User: The target is a peptidase inhibitor of family I36 from Nonomuraea.

Target sequence: MMRTFLVTASALTLLLGLAPAAQAANPPFCKGVKPCFLGGDVGVTWVNAAASSSAQGRKVAARLLRNAKAVHRKYGAPEWIDINVLKKGACWRKYGGITRKPSRACLYEHVERKLS

Starting nanobody, numbered sequentially rather than by an antibody scheme: EVQLLESGGGEVQPGGSLRLSCAASGFTVDDYYMSWYRQAPGKQREWVSVINWSGRTSYAESVKGRFTISRDNAKNTLYLQMSSLRAEDTAVYYCAKKEWSGGRFSNYWGQGTLVTVKP

Modelled complex:
């Protein structure tokens, strides 16, 4: 449940009474998906998740895309979502927590979608 | 060692144009999300624009249609083309690379370049 991104940014912001909207109110991109990592920036959000098979990867990517569309409808952002579903194990350890382009061999799914 | 060196700032009249550059070393700009932020005196640093590794871009609403982010992978350089500049665009502009270290996200910042739009 606790993602380093969410724990570091969201909890500290709320405790200080500051409301940088992107961090304090991070939308539920990861709802129903574990593991799940959020990165990127305001206009183009990066989401990494993991799966054990290609079939699971498709289901995870579909869930993440539904989540992203719901967020966009509510907030008007992001304009683009970049979804990566990685193979569990070494691939997840290498790429799961960063916003660097994963090797093709590590990906079950890569979805880049304009949300409009 | 990661380094970001911004340049191209200066004084311009309202309605003018500038192109900012961010020369990067220690990494390849097209492997990462790269962003521009700005900070006016006494204000919080605010997001301006982002480009991802596949070339997708987005902009803050206040600059949409006036600013363009781009990159030159051969020169490992990020750009911000600014046009129709207004007094409220006066700020120090920073390029940024997203970092993951010590269990936290942060931005690695350059030193910044000052843009002054005379009233």
């Amino acid at each position: 449940m606790m993602r380093t991104f969410l724990v570091t940014a969201s909890a500290l912001t709320l405790l200080l009474g500051l409301a940088p909207a992107a961090q304090a109110a991070n939308p539920p991109f990861c709802k129903g998906v574990k593991p799940c990592f959020l990165g990127g920036d305001v206009g183009v959000t990066w989401v990494n998740a993991a799966a054990s098979s290609s079939a699971q990867g498709r289901k995870v990517a579909a869930r993440l895309l539904r989540n992203a569309k719901a967020v966009h409808r509510k907030y008007g952002a992001p304009e683009w979502i970049d979804i990566n579903v990685l193979k569990k194990g070494a691939c997840w350890r290498k790429y799961g927590g960063i916003t660097r382009k994963p090797s093709r061999a590590c990906l079950y799914e890569h979805v880049e979608r304009k949300l409009s | 060692e990661v380094q970001l060196l911004e340049s191209g700032g200066g004084e311009v009249q309202p309605g003018g144009s500038l192109r900012l550059s961010c020369a990067a070393s220690g990494f390849t700009v097209d492997d990462y999300y790269m962003s521009w932020y700005r900070q006016a005196p006494g204000k919080q640093r605010e997001w301006v624009s982002v480009i991802n590794w596949s070339g997708r871009t987005s902009y803050a609403e206040s600059v949409k249609g006036r600013f363009t982010i781009s990159r030159d992978n051969a020169k490992n350089t990020l750009y911000l083309q600014m046009s129709s500049l207004r007094a409220e665009d006066t700020a120090v502009y920073y390029c940024a690379k997203k970092e993951w270290s010590g269990g936290r996200f942060s931005n690695y910042w350059g030193q910044g370049t000052l843009v002054t739009v005379k009233p």

Expert: All structures here, and the effects on binding inferred from them, are computed rather than measured.

User: What happens in the first step, with V50W, S54E and Y59I in the binder?

Expert: Predicted affinity falls, so the starting design remains the parent sequence. Binder Val50 rests against target Asp41 and Val44, Ser54 hydrogen-bonds to target Glu112, and Tyr59 has no consistent partner. The variant cannot be placed reliably on the target. Tryptophan may crowd the space that valine fills, and glutamate may repel Glu112, but neither is tested alone.

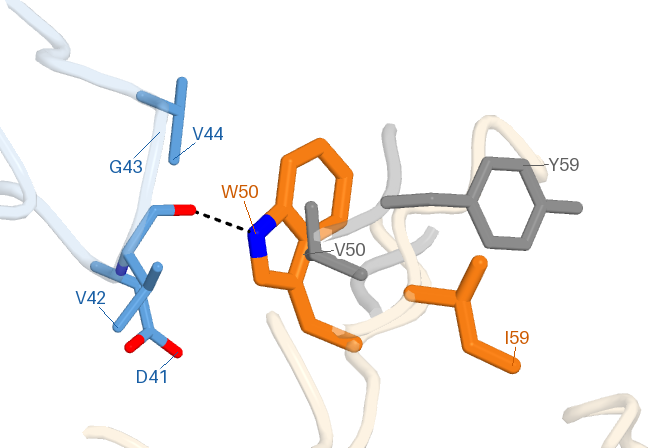
V50W and Y59I, with old side chains in gray, new ones in orange, and target Asp41, Val42, Gly43 and Val44 in blue. These views use one predicted model apiece and draw its polar contacts as dashes; some don't hold up in repeat predictions, and the text doesn't count them.

User: What about N52L with E99T?

Expert: This pair raises predicted affinity, and both replacements enter the parent sequence. Binder Asn52 touches target Val44 and hydrogen-bonds to target Glu112, whereas Leu52 packs against both, plausibly a better match for the nonpolar valine. Binder Glu99 has no steady contact, and its threonine replacement only grazes the target's own Thr99. Hydrogen bonds involving backbone also appear from binder Thr57 to target Trp80 and from binder Lys98 to target Thr99. The gain cannot be assigned to either replacement individually.

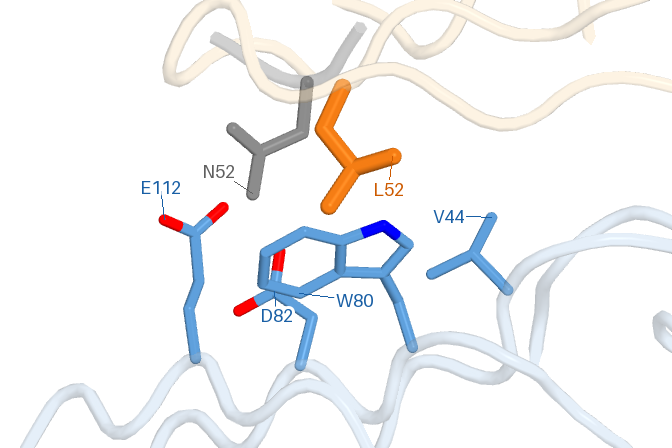
N52L beside target Val44, Trp80, Asp82 and Glu112.

User: How do W53N, R56Y and W100Q fare together?

Expert: Predicted affinity falls sharply, and they are dropped. In the parent sequence, Trp53 lies against target Arg100, Lys101 and Pro102, while Arg56 leans on target Trp80 and forms a salt bridge with target Glu112. Binder Trp100 contacts target Gly97 and Ile98, hydrogen-bonding to the glycine's backbone. No dependable pose emerges for the variant, perhaps because two large rings and a charge pair disappear at once.

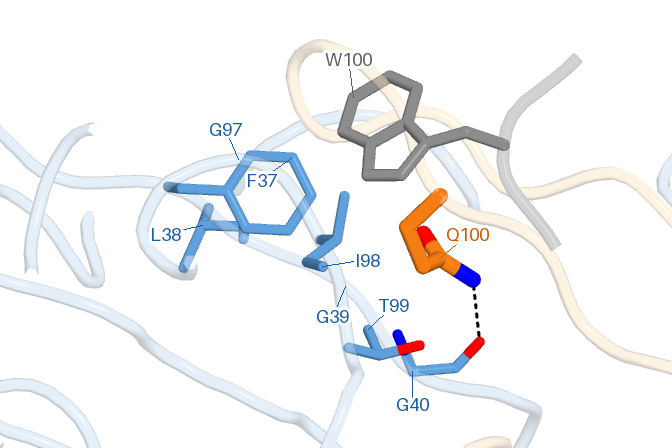
W100Q near target Phe37, Gly97, Ile98 and Thr99.

User: And S58P, S101R and R104P?

Expert: There is a large fall in predicted affinity, so the parent sequence stands. Of the three original binder residues, only Ser58 has steady contacts, touching target Gly43 and hydrogen-bonding to target Glu79. Proline has no hydroxyl for that bond and restricts the backbone. However, the variant's placement is uncertain, and the two changes in the CDR3 loop could also contribute.

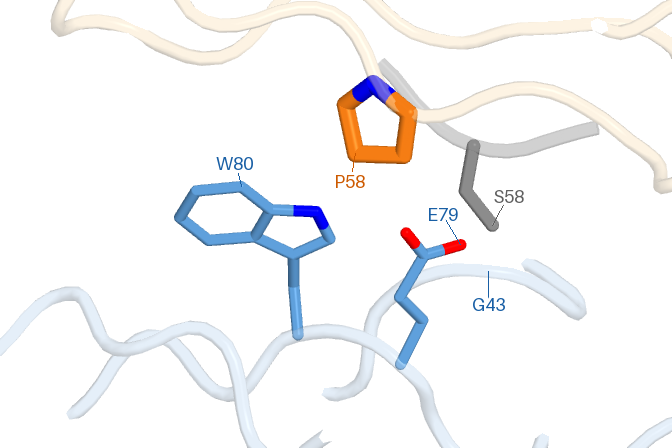
S58P with target Gly43, Glu79 and Trp80.

User: What does L52N do when paired with S58A?

Expert: Predicted affinity drops steeply, and neither is kept. The pair gives up the leucine that packs against target Val44 and Glu112, along with the hydroxyl that bonds to target Glu79, and the modelled complex becomes unreliable. The starting binder docks with Asn52, which casts suspicion on Ala58, although this step cannot separate them.

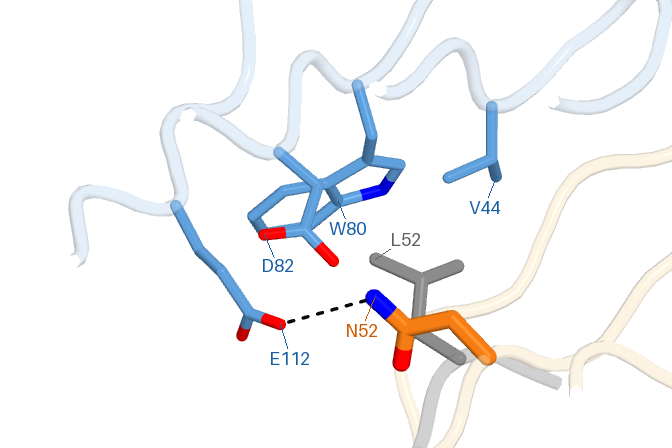
L52N among target Val44, Trp80, Asp82 and Glu112.

User: What follows from S35G and L52G?

Expert: Predicted affinity falls a long way, leaving the parent sequence as it is. Binder Ser35 hydrogen-bonds to target Asp41, and Leu52 covers target Val44 and Glu112. Glycine has no side chain for either job and may loosen the backbone too. That is an inference from the old contacts, since the variant has no trustworthy pose.

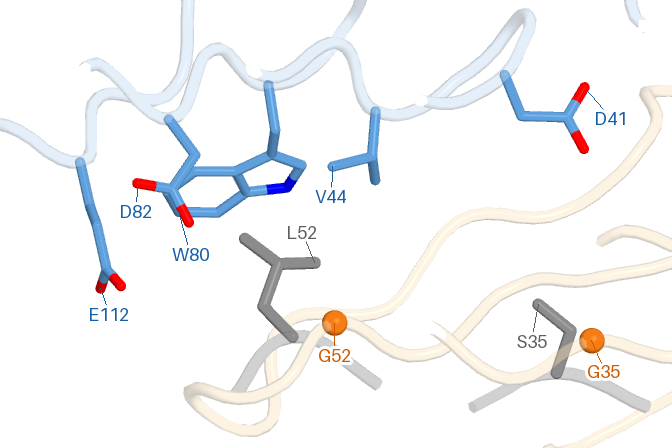
L52G and S35G with target Asp41, Val44 and Glu112.

User: What does S58A do alone?

Expert: It lowers predicted affinity sharply, so Ser58 stays. Alanine still touches target Gly43 but cannot hydrogen-bond to target Glu79. Binder Lys64 gains a salt bridge to that glutamate and binder Trp100 reaches target Pro20, yet these do not compensate. Serine and alanine differ only by a hydroxyl, which suggests that this small polar contact matters a great deal.

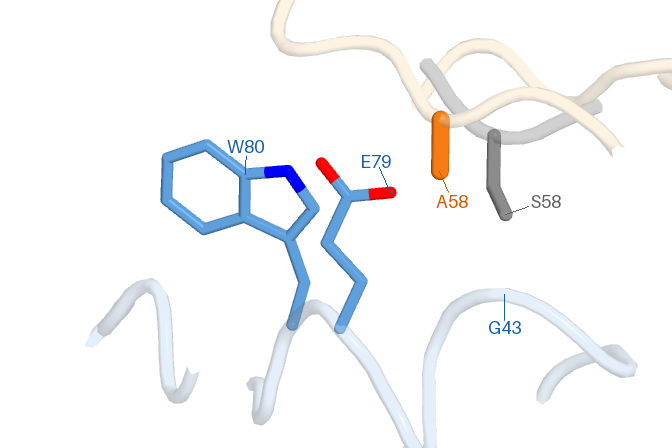
S58A next to target Gly43, Glu79 and Trp80.

User: How about D30E?

Expert: Predicted affinity is essentially unchanged, and the parent sequence keeps Asp30. That residue only brushes target Lys101, and the longer glutamate finds no lasting partner. Keeping the same charge at the rim of the interface appears to matter little.

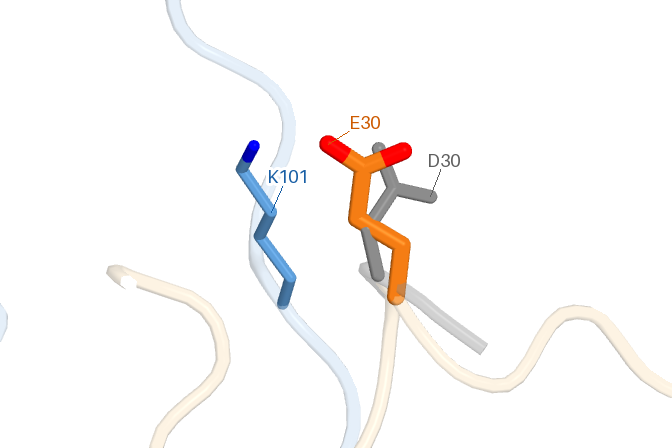
D30E near target Lys101.

User: What is the effect of W53A with R56F?

Expert: A steep fall in predicted affinity rules the pair out. Alanine cannot cover the stretch from target Arg100 to Pro102 as binder Trp53 does. Phenylalanine might still lie against target Trp80, but it cannot reproduce the salt bridge from binder Arg56 to target Glu112. The new contacts are too uncertain to describe, and either replacement could be responsible.

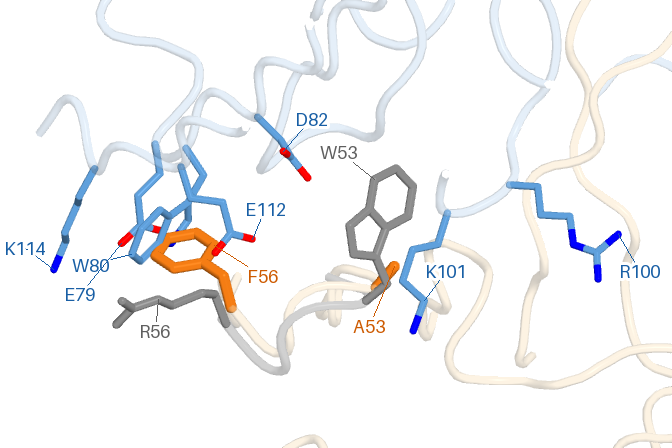
W53A and R56F, with the variant laid onto the earlier design's pose, near target Trp80, Arg100, Lys101 and Glu112.

User: And S54K?

Expert: Predicted affinity falls, and Ser54 is retained. The serine hydrogen-bonds to target Glu112, while lysine lies against target His110 and Glu112 without forming a salt bridge. Binder Asp31 does gain one with target Lys101, but that is not enough. Opposite charges need suitable geometry to pair, and lysine may be too long to do so here.

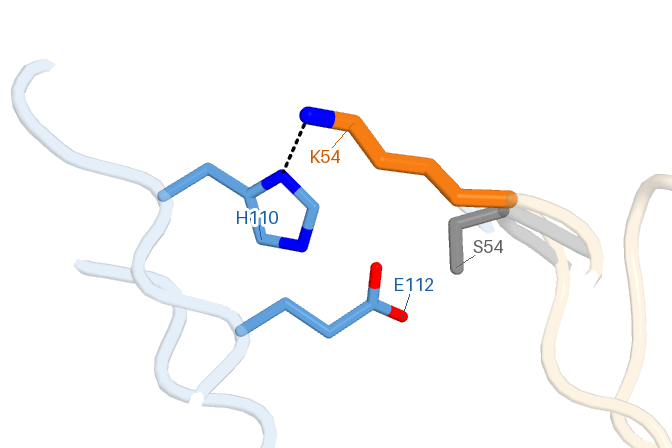
S54K beside target His110 and Glu112.

User: What happens with Y33G and F105V?

Expert: Predicted affinity falls heavily, and both are discarded. Binder Tyr33 spreads over target Gly40, Val44, Trp46 and Asp82 and hydrogen-bonds to the aspartate. Binder Phe105 meets target Gly17, Leu38, Gly39 and Thr99. The variant has no convincing placement. Removing both rings probably leaves gaps in the interface, though the share of each is unknown.

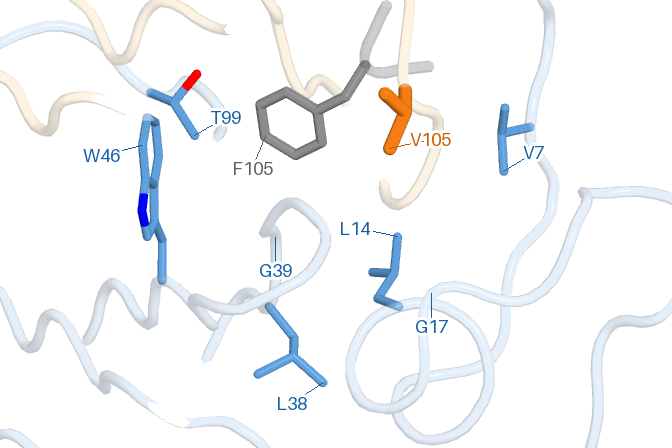
F105V with target Gly17, Leu38, Gly39 and Thr99.

User: What does W100S do?

Expert: Predicted affinity rises, and Ser100 joins the parent sequence. The tryptophan packs against target Gly97 and Ile98 and bonds to the glycine's backbone, whereas serine only skims target Phe37, Gly97, Ile98 and Thr99. These contacts do not explain the gain. Possibly a bulky ring fits awkwardly in this version of the loop.

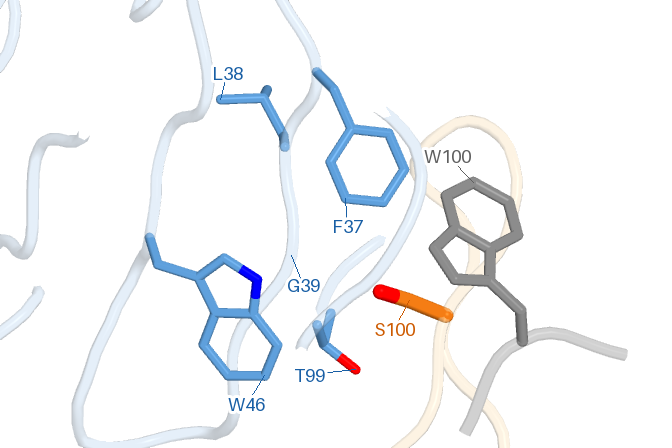
W100S, with the old binder laid onto the new pose, near target Phe37, Leu38, Gly39 and Thr99.

User: How does S58A behave in this parent sequence?

Expert: Once more predicted affinity falls sharply, and the replacement is rejected. The hydrogen bond to target Glu79 is lost, and alanine makes only glancing contact with target Gly43, Glu79 and Trp80. The same result in two backgrounds strengthens the case for the serine hydroxyl.

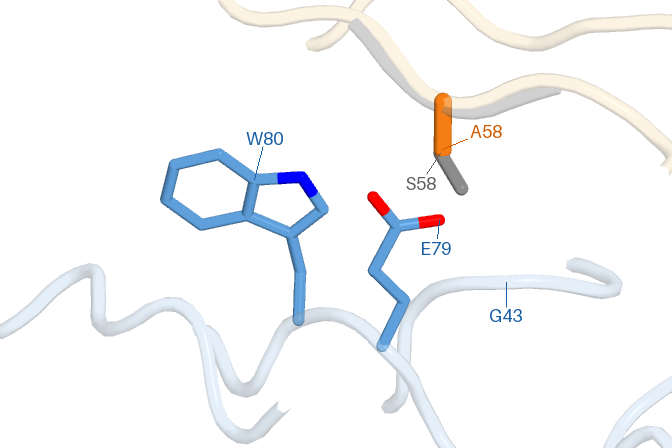
S58A alongside target Gly43, Glu79 and Trp80.

User: What about F105P?

Expert: Predicted affinity holds about level, so the parent sequence keeps Phe105. The phenylalanine touches target Gly39, while proline has no stable contact. The binder also shifts: its Trp53 trades target Pro102 for His110, and its Lys98 loses the backbone hydrogen bond to target Thr99. The ring at position 105 seems dispensable in this setting.

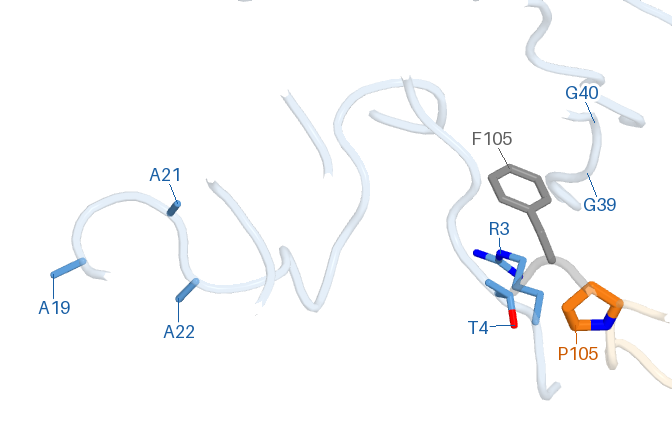
F105P with target Arg3, Thr4, Gly39 and Gly40.

User: And S58H?

Expert: The fall in predicted affinity is large, and serine stays. Binder Ser58 fits against target Gly43 while bonding to target Glu79, but the histidine variant finds no reliable pose. Histidine can form hydrogen bonds too, so the site probably needs serine's small size and short reach as well as its polarity.

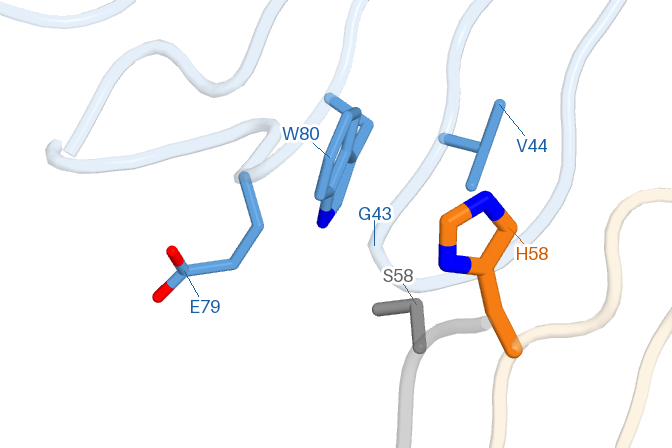
S58H near target Gly43, Val44, Glu79 and Trp80.

User: What comes of S100F?

Expert: It lowers predicted affinity and is not carried forward. Phenylalanine packs against target Leu38, Gly39 and Thr99, where serine makes only light contacts nearby. The added packing does not account for the loss, though the result fits the idea that a large ring has a cost in the loop as it stands.

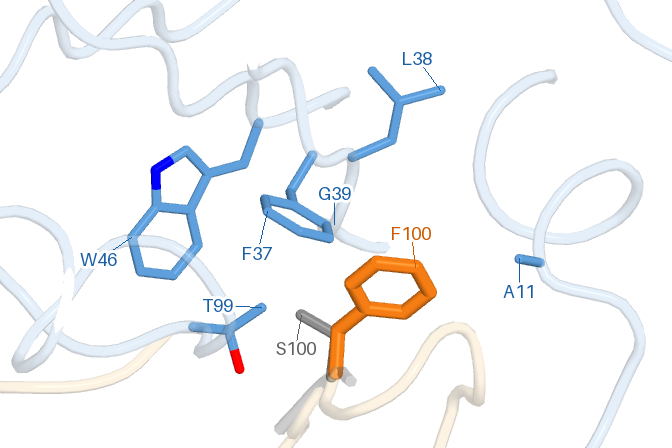
S100F among target Phe37, Leu38, Gly39 and Thr99.

User: What do R56T, S100W and F105P do together?

Expert: Predicted affinity rises, and all three pass into the parent sequence. Binder Thr56 keeps arginine's contact with target Trp80 and replaces the salt bridge to target Glu112 with packing and a hydrogen bond. The pose shifts, and where Ser100 only skims the surface, Trp100 nestles against target Ala11, Leu14, Leu15, Phe37, Gly39 and Thr99. It also hydrogen-bonds to the backbone of target Gly40 and, through its own backbone, to target Thr99. Binder Pro105 gives up phenylalanine's contact with target Gly39 and just grazes target Leu14.

Elsewhere, binder Trp47 gains a hydrogen bond to target Asp41 and binder Lys64 a salt bridge to target Glu79, while the backbone bonds of binder Thr57 and Lys98 are lost. Removing Phe105 may let tryptophan reach a largely nonpolar patch, which would explain why large rings at position 100 are disfavored in earlier steps. No variant isolates that effect from R56T, however.

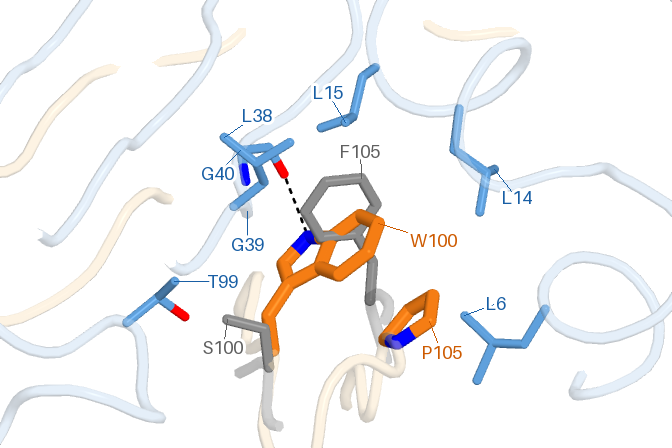
S100W and F105P with target Leu14, Leu15, Gly39, Gly40 and Thr99.

User: How does S101N fare?

Expert: Predicted affinity hardly moves, and Ser101 is kept. The serine lightly touches target Phe37, Gly97 and Ile98. Asparagine settles against Ile98, and binder Gly102 gains a hydrogen bond between its backbone and that of target Gly97, but these additions bring no clear computed benefit.

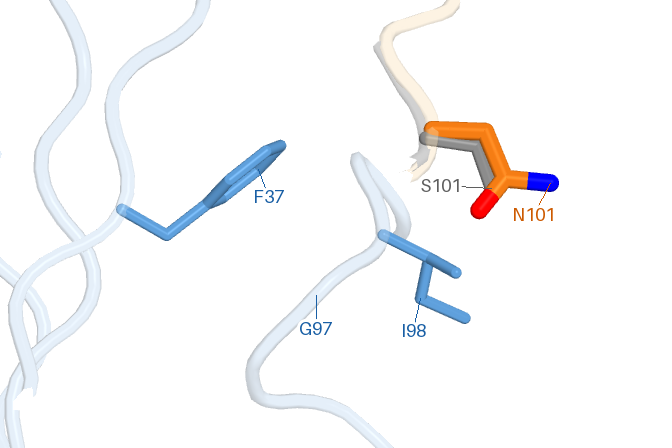
S101N beside target Phe37, Gly97 and Ile98.

User: Which design is best overall?

Expert: It is the one carrying N52L, R56T, E99T and F105P, with position 100 back to its original tryptophan. Its predicted affinity is far above that of the start, and its interface is modelled with confidence.

Final sequence: EVQLLESGGGEVQPGGSLRLSCAASGFTVDDYYMSWYRQAPGKQREWVSVILWSGTTSYAESVKGRFTISRDNAKNTLYLQMSSLRAEDTAVYYCAKKTWSGGRPSNYWGQGTLVTVKP

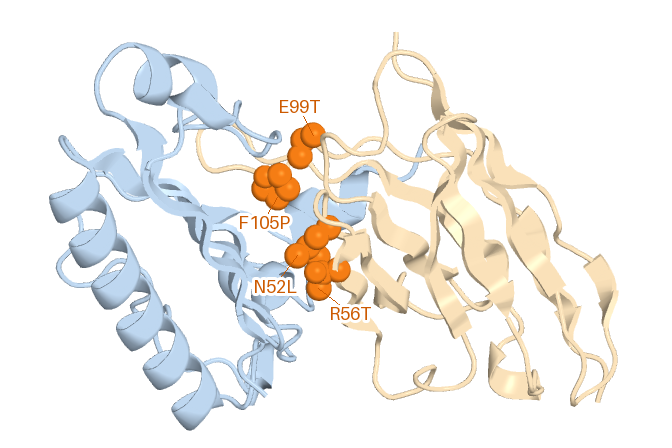
The whole final complex, with the target pale blue, the binder pale orange, and side chains that differ from the start as orange spheres.

User: What does this target want from a binder?

Expert: The predictions favor well-placed hydrogen-bond donors facing the target's acidic residues. Target Asp41 takes bonds from binder Ser35, Tyr37 and Trp47, target Asp82 from binder Tyr33, target Glu112 from binder Ser54 and Thr56, and target Glu79 from binder Ser58. The serines at 58 and 54 have the most direct support, because single replacements there lower predicted affinity. Salt bridges complete the polar network, joining binder Lys98, Lys64 and Asp31 to target Asp41, Glu79 and Arg100, respectively.

Around these bonds, the models favor leucine at binder position 52 against target Val44, and aromatic rings at 33 and 53 against target Trp46 and its surroundings, although that evidence comes from combined replacements. Binder Trp100 is favored when it reaches target Ala11, Leu14 and Leu15, as it does alongside Thr56 and Pro105. With Arg56 and Phe105 present, serine does better there.

The predictions argue against removing the hydroxyl at binder position 58, putting long charged side chains at 54, or stripping several packing side chains at once. Conservative changes at binder positions 30 and 101 make little predicted difference.